# Nanobody design against a bacterial thioesterase

The nanobody covers a patch of a bacterial thioesterase where a strand near the N-terminus runs between a helical surface on one side and further strands and a loop on the other. Every structure and every effect on binding here comes from a computer prediction of the interface, not from measurement.

Target sequence: MDKIINLNTFRHSIKVKVRFHEVDMMSVVNNAIYFTYFEDARVKYLQDLKAKYKLDEVMSNDSFFIMAHNEIDYLIPAQFDDDLIVHTKIEWIKNTSFGFKHIILNEKTGATIAIGGGVFVHIKLSTKEKQDLPESLIMAIQNFESEAQKI

Starting nanobody: DVQLVESGGGLVQPGGSLRLSCAASGFTVSSLMMGWFRQAPGKEREFIGAISPTLGIKYYAVSEKGRFTISRDNSKNTLYLQMNSLRPEDTAVYYCAARKSLTGFVDDPGLFDYWGQGTLVTVSS

Modelled complex:
């Protein structure tokens, strides 16, 4: 729960530039916009994971993921035109769900802007009921995320 | 023109040490993500480690923990790989690489835009 965050365990990232419409009159990013940065990072992470481990046929038709939990700690406000690095890793795996962890850094200053995470649940799109994660997906996560625990 | 030139390879005894250098031109070594890969005969290119541009976050393959150290010297525009406690299975051609984008997995060779010619390291008694 209160774990020390080690940046070298975050092996995936995206770069995001803070845009004018994302900030308020004080030129700081709106609180809700940070979740869109996390979303962009998760989408890219999963796309890259699927491509690296060739998971398209296992997960393509009736496989869908929904957000069950989303959390953020705001540490240092991001400002207009900042270049942000959004780091993402999978922290744990369950039968039908897994947990993401995120760290947002300012690329130039190295400051930690925000820390977050969430829970994705695997569902069958046709029935909208939970379904088990494919074993090949679990193995792919465990091969890449050496610290991800199946619980 | 971006160029990466590795040097420092050679024959070394098991248990020995070797420092590889990668001289960069056409960009500043701290402006791109840089990494080291190796390829043994008949095997796929293997990630060794990388260093992020601004913050210098160091990433290592799990199998190389504690033996290899990545560093850079901005004044010489050079990336280094210090290899200690070398073993015969470390015999490979070692490649320096650089990538413009930070998006994606740090260890994916397909995301690296620039590659050196490689330097051969042979670990043999």

Numbering is sequential along each chain, not by an antibody scheme. At the start, the binder's CDR3 lies along that first strand, with Gly104 and Val106 making backbone-to-backbone hydrogen bonds to target Ser13 and Arg11. Binder Asp107 forms a salt bridge with target Lys52, while CDR2 rests against target Leu7, Asn8, Arg11 and Gly110. Each candidate is made from, and compared with, the parent sequence, meaning the best design so far.

1. p.Ile57Leu/p.Gly104Ser/p.Phe105Tyr makes the modelled interaction much weaker. In the parent sequence, Ile57 touches target Leu7 and Asn8, Gly104 pairs with the strand, and Phe105 lies between target His12 and the helices. The candidate cannot be placed reliably, and this result alone does not single out any of the changes.

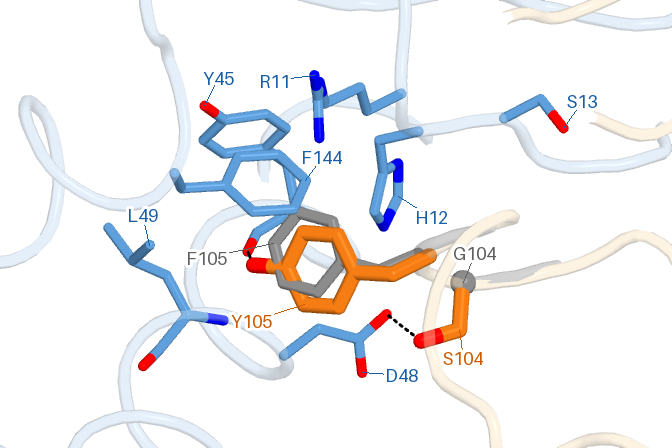
p.Phe105Tyr and p.Gly104Ser, with old side chains in gray, new ones in orange, and target residues including His12, Ser13 and Phe144 in blue. Dashes in these pictures mark polar contacts in a single prediction; the text follows the consensus of the predictions, so the two can differ.

2. With p.Phe105Leu alone, the modelled interaction gets much weaker. The binder's ring sits among target His12, Tyr45, Asp48, Leu49, Lys52 and Phe144. Leucine is also hydrophobic but is smaller and not flat, so it probably fills this pocket poorly, although no dependable pose shows it.

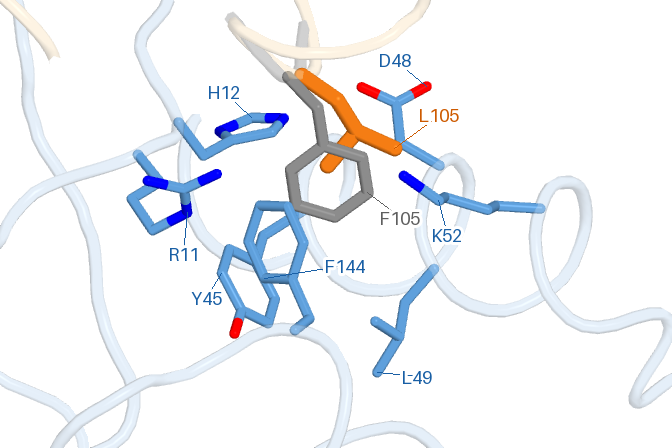
p.Phe105Leu among target His12, Tyr45, Asp48, Leu49, Lys52 and Phe144.

3. p.Ile57Trp/p.Leu102Asn/p.Phe105Ile weakens the modelled interaction. It enlarges a CDR2 side chain, puts a polar amide where binder Leu102 meets target Ile85, and again removes the ring at 105. The new contacts are uncertain. Losing the ring is a plausible contributor, but it is not isolated here.

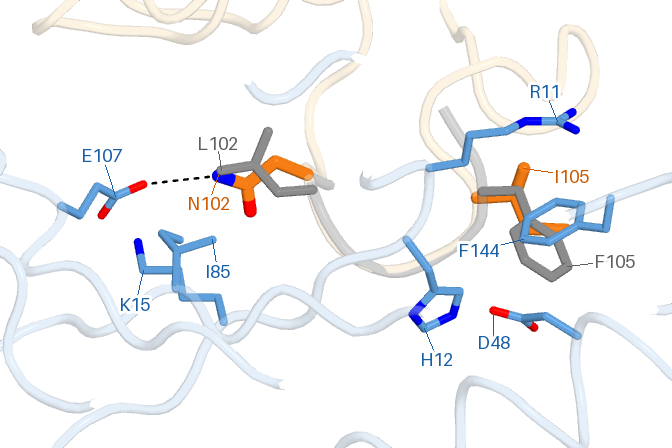
p.Phe105Ile and p.Leu102Asn with target His12, Lys15, Ile85 and Phe144.

4. After p.Thr103Gly, the modelled interaction is far weaker. Binder Thr103 rests against target Ile14 and Lys44, spanning strand and helix. Glycine removes that side chain and may also loosen CDR3, either of which could explain why no clear binding position emerges.

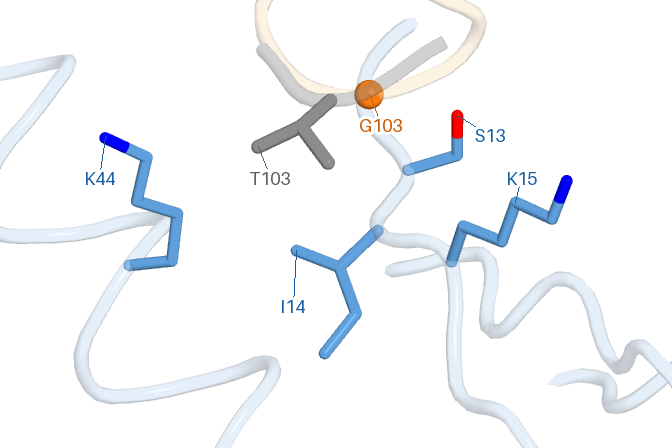
p.Thr103Gly beside target Ser13, Ile14, Lys15 and Lys44.

5. p.Gly104Leu greatly weakens the modelled interaction. The binder's glycine bonds to the backbone of target Ser13, and so close an approach may leave no room for a side chain. This is an inference, since the leucine candidate has no reliable placement.

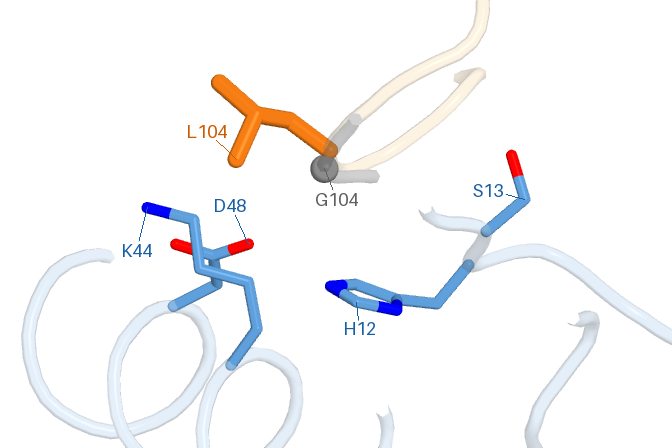
p.Gly104Leu near target His12, Ser13, Lys44 and Asp48.

6. With p.Val106Tyr, the modelled interaction gets stronger. Tyrosine keeps valine's backbone bond and packing with target Arg11, extends over His12 and Ser13, and hydrogen bonds to Ser13 and His87. A broad ring with a hydroxyl appears to suit this polar surface. This candidate becomes the parent sequence.

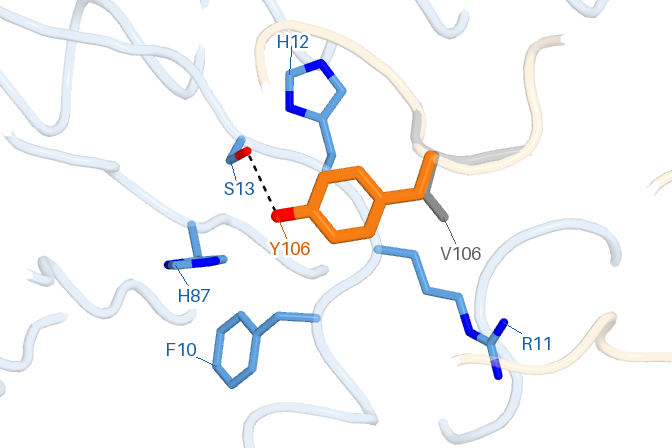
p.Val106Tyr with target Phe10, Arg11, His12, Ser13 and His87.

7. p.Gly104Gln leaves the modelled interaction much weaker. The pose is too uncertain to tell whether the bond to target Ser13 survives. Polar glutamine fares poorly just as hydrophobic leucine does, which suggests that glycine's small size or backbone freedom is what matters.

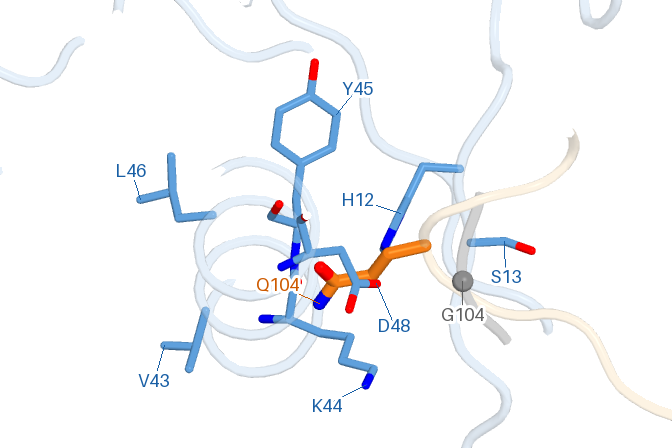
p.Gly104Gln, laid onto the earlier design's pose, near target His12, Ser13, Lys44, Tyr45 and Asp48.

8. Under p.Leu102Asp, the modelled interaction weakens sharply. In the starting complex, binder Leu102 leans on target Ile85 and bonds through its backbone to Ser13. Aspartate would bring a charge beside that hydrophobic side chain and near the target's acidic Glu107. This is a likely cost, though its actual contacts are unresolved.

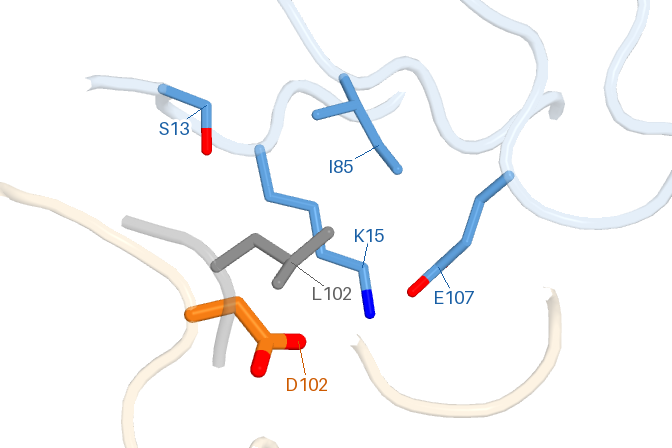
p.Leu102Asp near target Ser13, Lys15, Ile85 and Glu107.

9. p.Lys58Pro/p.Lys100Glu/p.Tyr106Val gives a weaker modelled interaction. Before and after, binder position 58 only grazes target Asn8 and position 100 has no lasting contact. Valine at 106 still holds target Arg11 but gives up His12, Ser13 and His87. That reverses candidate 6 and probably contributes, although the other changes may matter too.

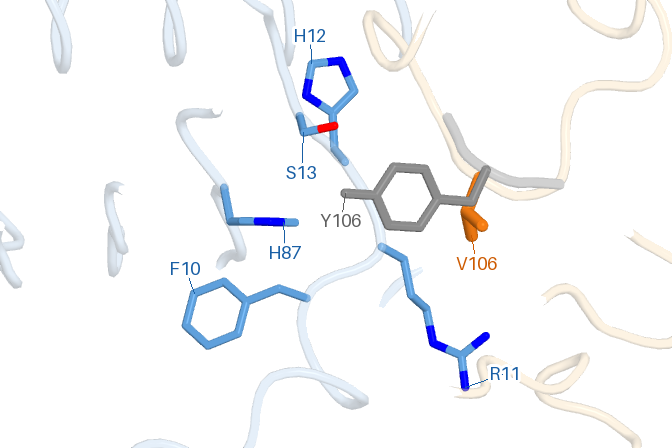
p.Tyr106Val with target Phe10, Arg11, His12, Ser13 and His87.

10. p.Met33Phe leaves the modelled interaction about the same. Neither side chain at this CDR1 position engages the target steadily, which fits the outcome. The change is not carried forward.

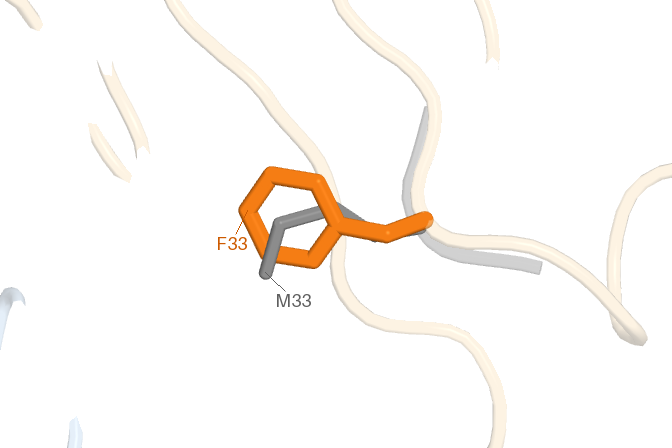
p.Met33Phe, with no target residue close enough to be drawn.

11. With p.Thr54Glu/p.Tyr59Val/p.Phe105Leu, the modelled interaction becomes far weaker. In the parent sequence, Thr54 brushes target Glu107 and Lys108, Tyr59 lies against target Asn8, and Phe105 fills its pocket. No trustworthy pose results. Leucine at 105 is very costly by itself in candidate 2, so little can be inferred about the CDR2 changes.

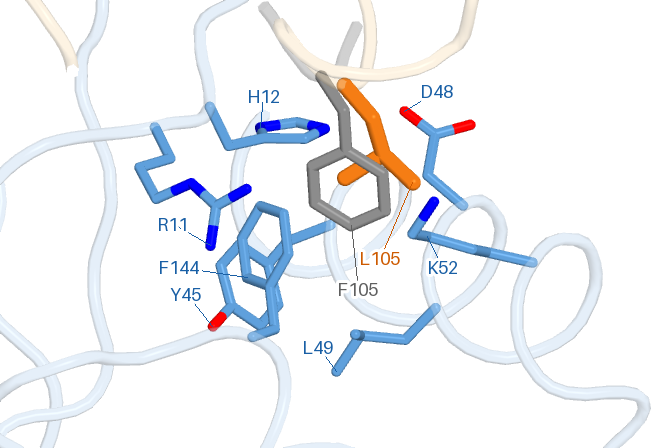
p.Phe105Leu with target His12, Tyr45, Asp48, Leu49, Lys52 and Phe144.

12. p.Lys58Pro/p.Leu102Pro/p.Thr103Gly produces a much weaker modelled interaction. Binder Thr103 in the parent sequence touches target Ile14 and hydrogen bonds to the backbone of Lys15. Glycine there is already costly alone, and proline at 102 removes a backbone hydrogen bond donor and could distort the loop. The candidate's placement is uncertain, and the effects cannot be separated.

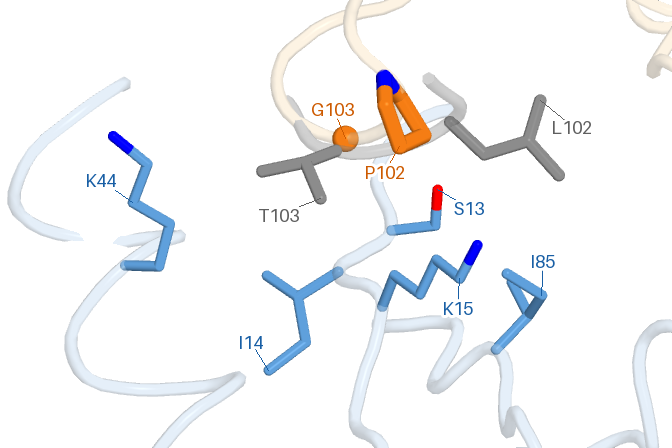
p.Thr103Gly and p.Leu102Pro beside target Ser13, Ile14, Lys15, Lys44 and Ile85.

13. p.Gly56Thr/p.Ser101Asp/p.Asp108Glu strengthens the modelled interaction. None of the replaced residues has a steady target contact. Now binder Thr56 hydrogen bonds to the backbone of target Glu107 and rests on Lys108 and Thr109. Binder Glu108 forms a salt bridge with target Lys52, plausibly through its longer reach, while Asp101 stays unengaged. The pose also shifts: binder Ile57 leaves target Leu7 and Asn8 for Leu105, binder Tyr59 trades Asn8 for a hydrogen bond to His87, and binder Thr54 settles against target Lys108. No single change can take the credit, and all three enter the parent sequence.

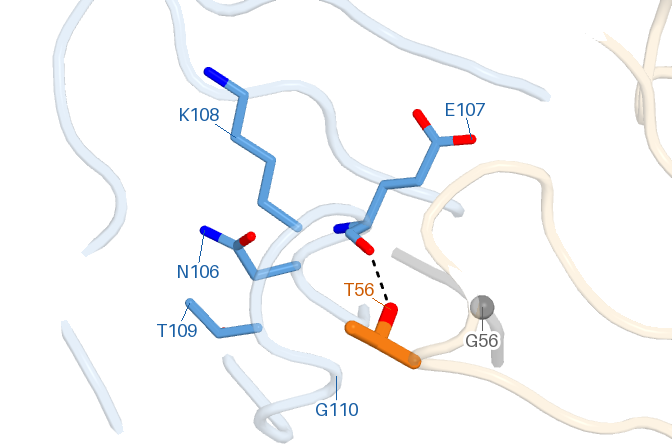
p.Gly56Thr, with the old binder laid onto the new pose, beside target Asn106 through Gly110.

14. After p.Leu55Gly, the modelled interaction is stronger. Neither residue holds a contact of its own, but binder Ser52 and Pro53 now meet target Glu107, with Ser52 adding a hydrogen bond. Meanwhile binder Tyr60 and Leu102 lose their backbone bonds to target Asn8 and Ser13, and binder Val62 leaves target Thr9. Glycine may let CDR2 fit more closely around Glu107, though the contacts alone do not explain the net gain. The change is kept.

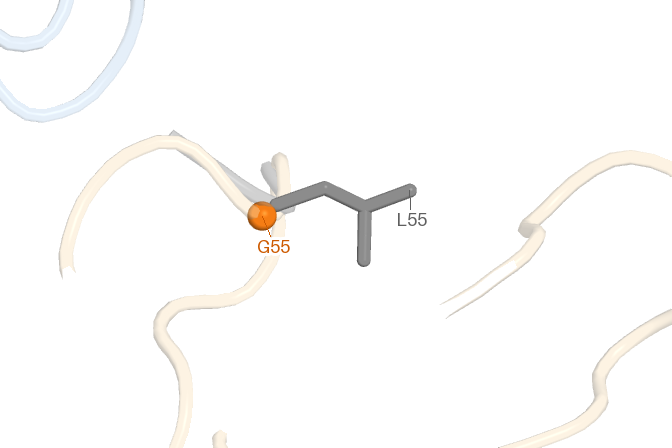
p.Leu55Gly, with no target residue near enough to appear.

15. With p.Phe105Tyr, the modelled interaction is essentially unchanged. Tyrosine keeps the ring's contacts with target His12, Asp48, Lys52 and Phe144, and adds hydrogen bonds to the backbone of Asp48 and Leu49. These may only repay the cost of taking the hydroxyl out of water. The result hints that the loss in candidate 1 comes from its other changes, although the parent sequence differs. Phe105 stays.

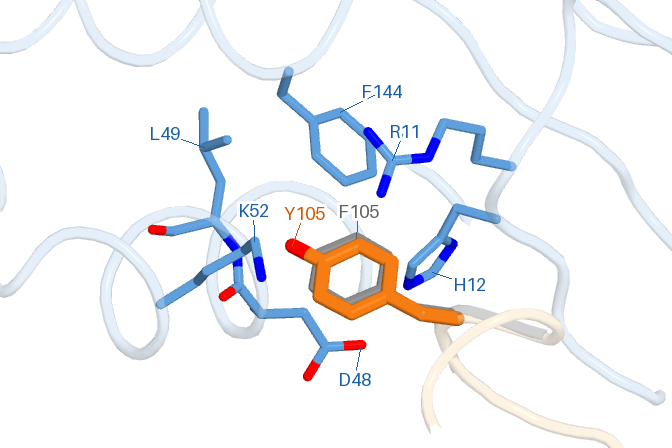
p.Phe105Tyr among target His12, Asp48, Leu49, Lys52 and Phe144.

The best design is candidate 14, which carries p.Leu55Gly/p.Gly56Thr/p.Ser101Asp/p.Val106Tyr/p.Asp108Glu. Its modelled interaction is much stronger than that of the starting nanobody, and its interface is predicted with confidence.

Final sequence: DVQLVESGGGLVQPGGSLRLSCAASGFTVSSLMMGWFRQAPGKEREFIGAISPTGTIKYYAVSEKGRFTISRDNSKNTLYLQMNSLRPEDTAVYYCAARKDLTGFYDEPGLFDYWGQGTLVTVSS

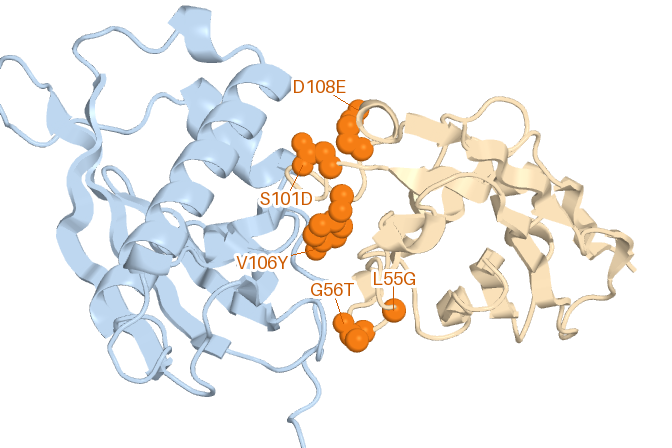
The whole final complex, with the target in pale blue, the binder in pale orange, and side chains that differ from the start as orange spheres.

Against this target, the predictions favor a CDR3 that pairs its backbone with target Arg11 and Ser13. In the binder, they favor glycine at 104 and an aromatic ring at 105, either phenylalanine or tyrosine, for the pocket by target His12 and Phe144. Tyrosine is preferred to valine at 106, where it finally covers target Phe10 through His12. Binder Thr103 serves target Ile14, Lys15 and Lys44, and binder Leu102 ends up against Lys15. The binder's acidic Asp107 and Glu108 pair with target Arg11 and Lys52, though neither is tested alone.

In CDR2, the predictions favor glycine at 55 within a loop whose small hydroxyl-bearing residues, Ser52, Thr54 and Thr56, hydrogen bond to target Glu107. Alongside, binder Ile57 covers the hydrophobic Ile85 and Leu105 of the target, and binder Tyr59 bonds to His87. The binder changes that the predictions most clearly disfavor are aspartate at 102, glycine at 103, a bulky side chain at 104 and loss of the ring at 105.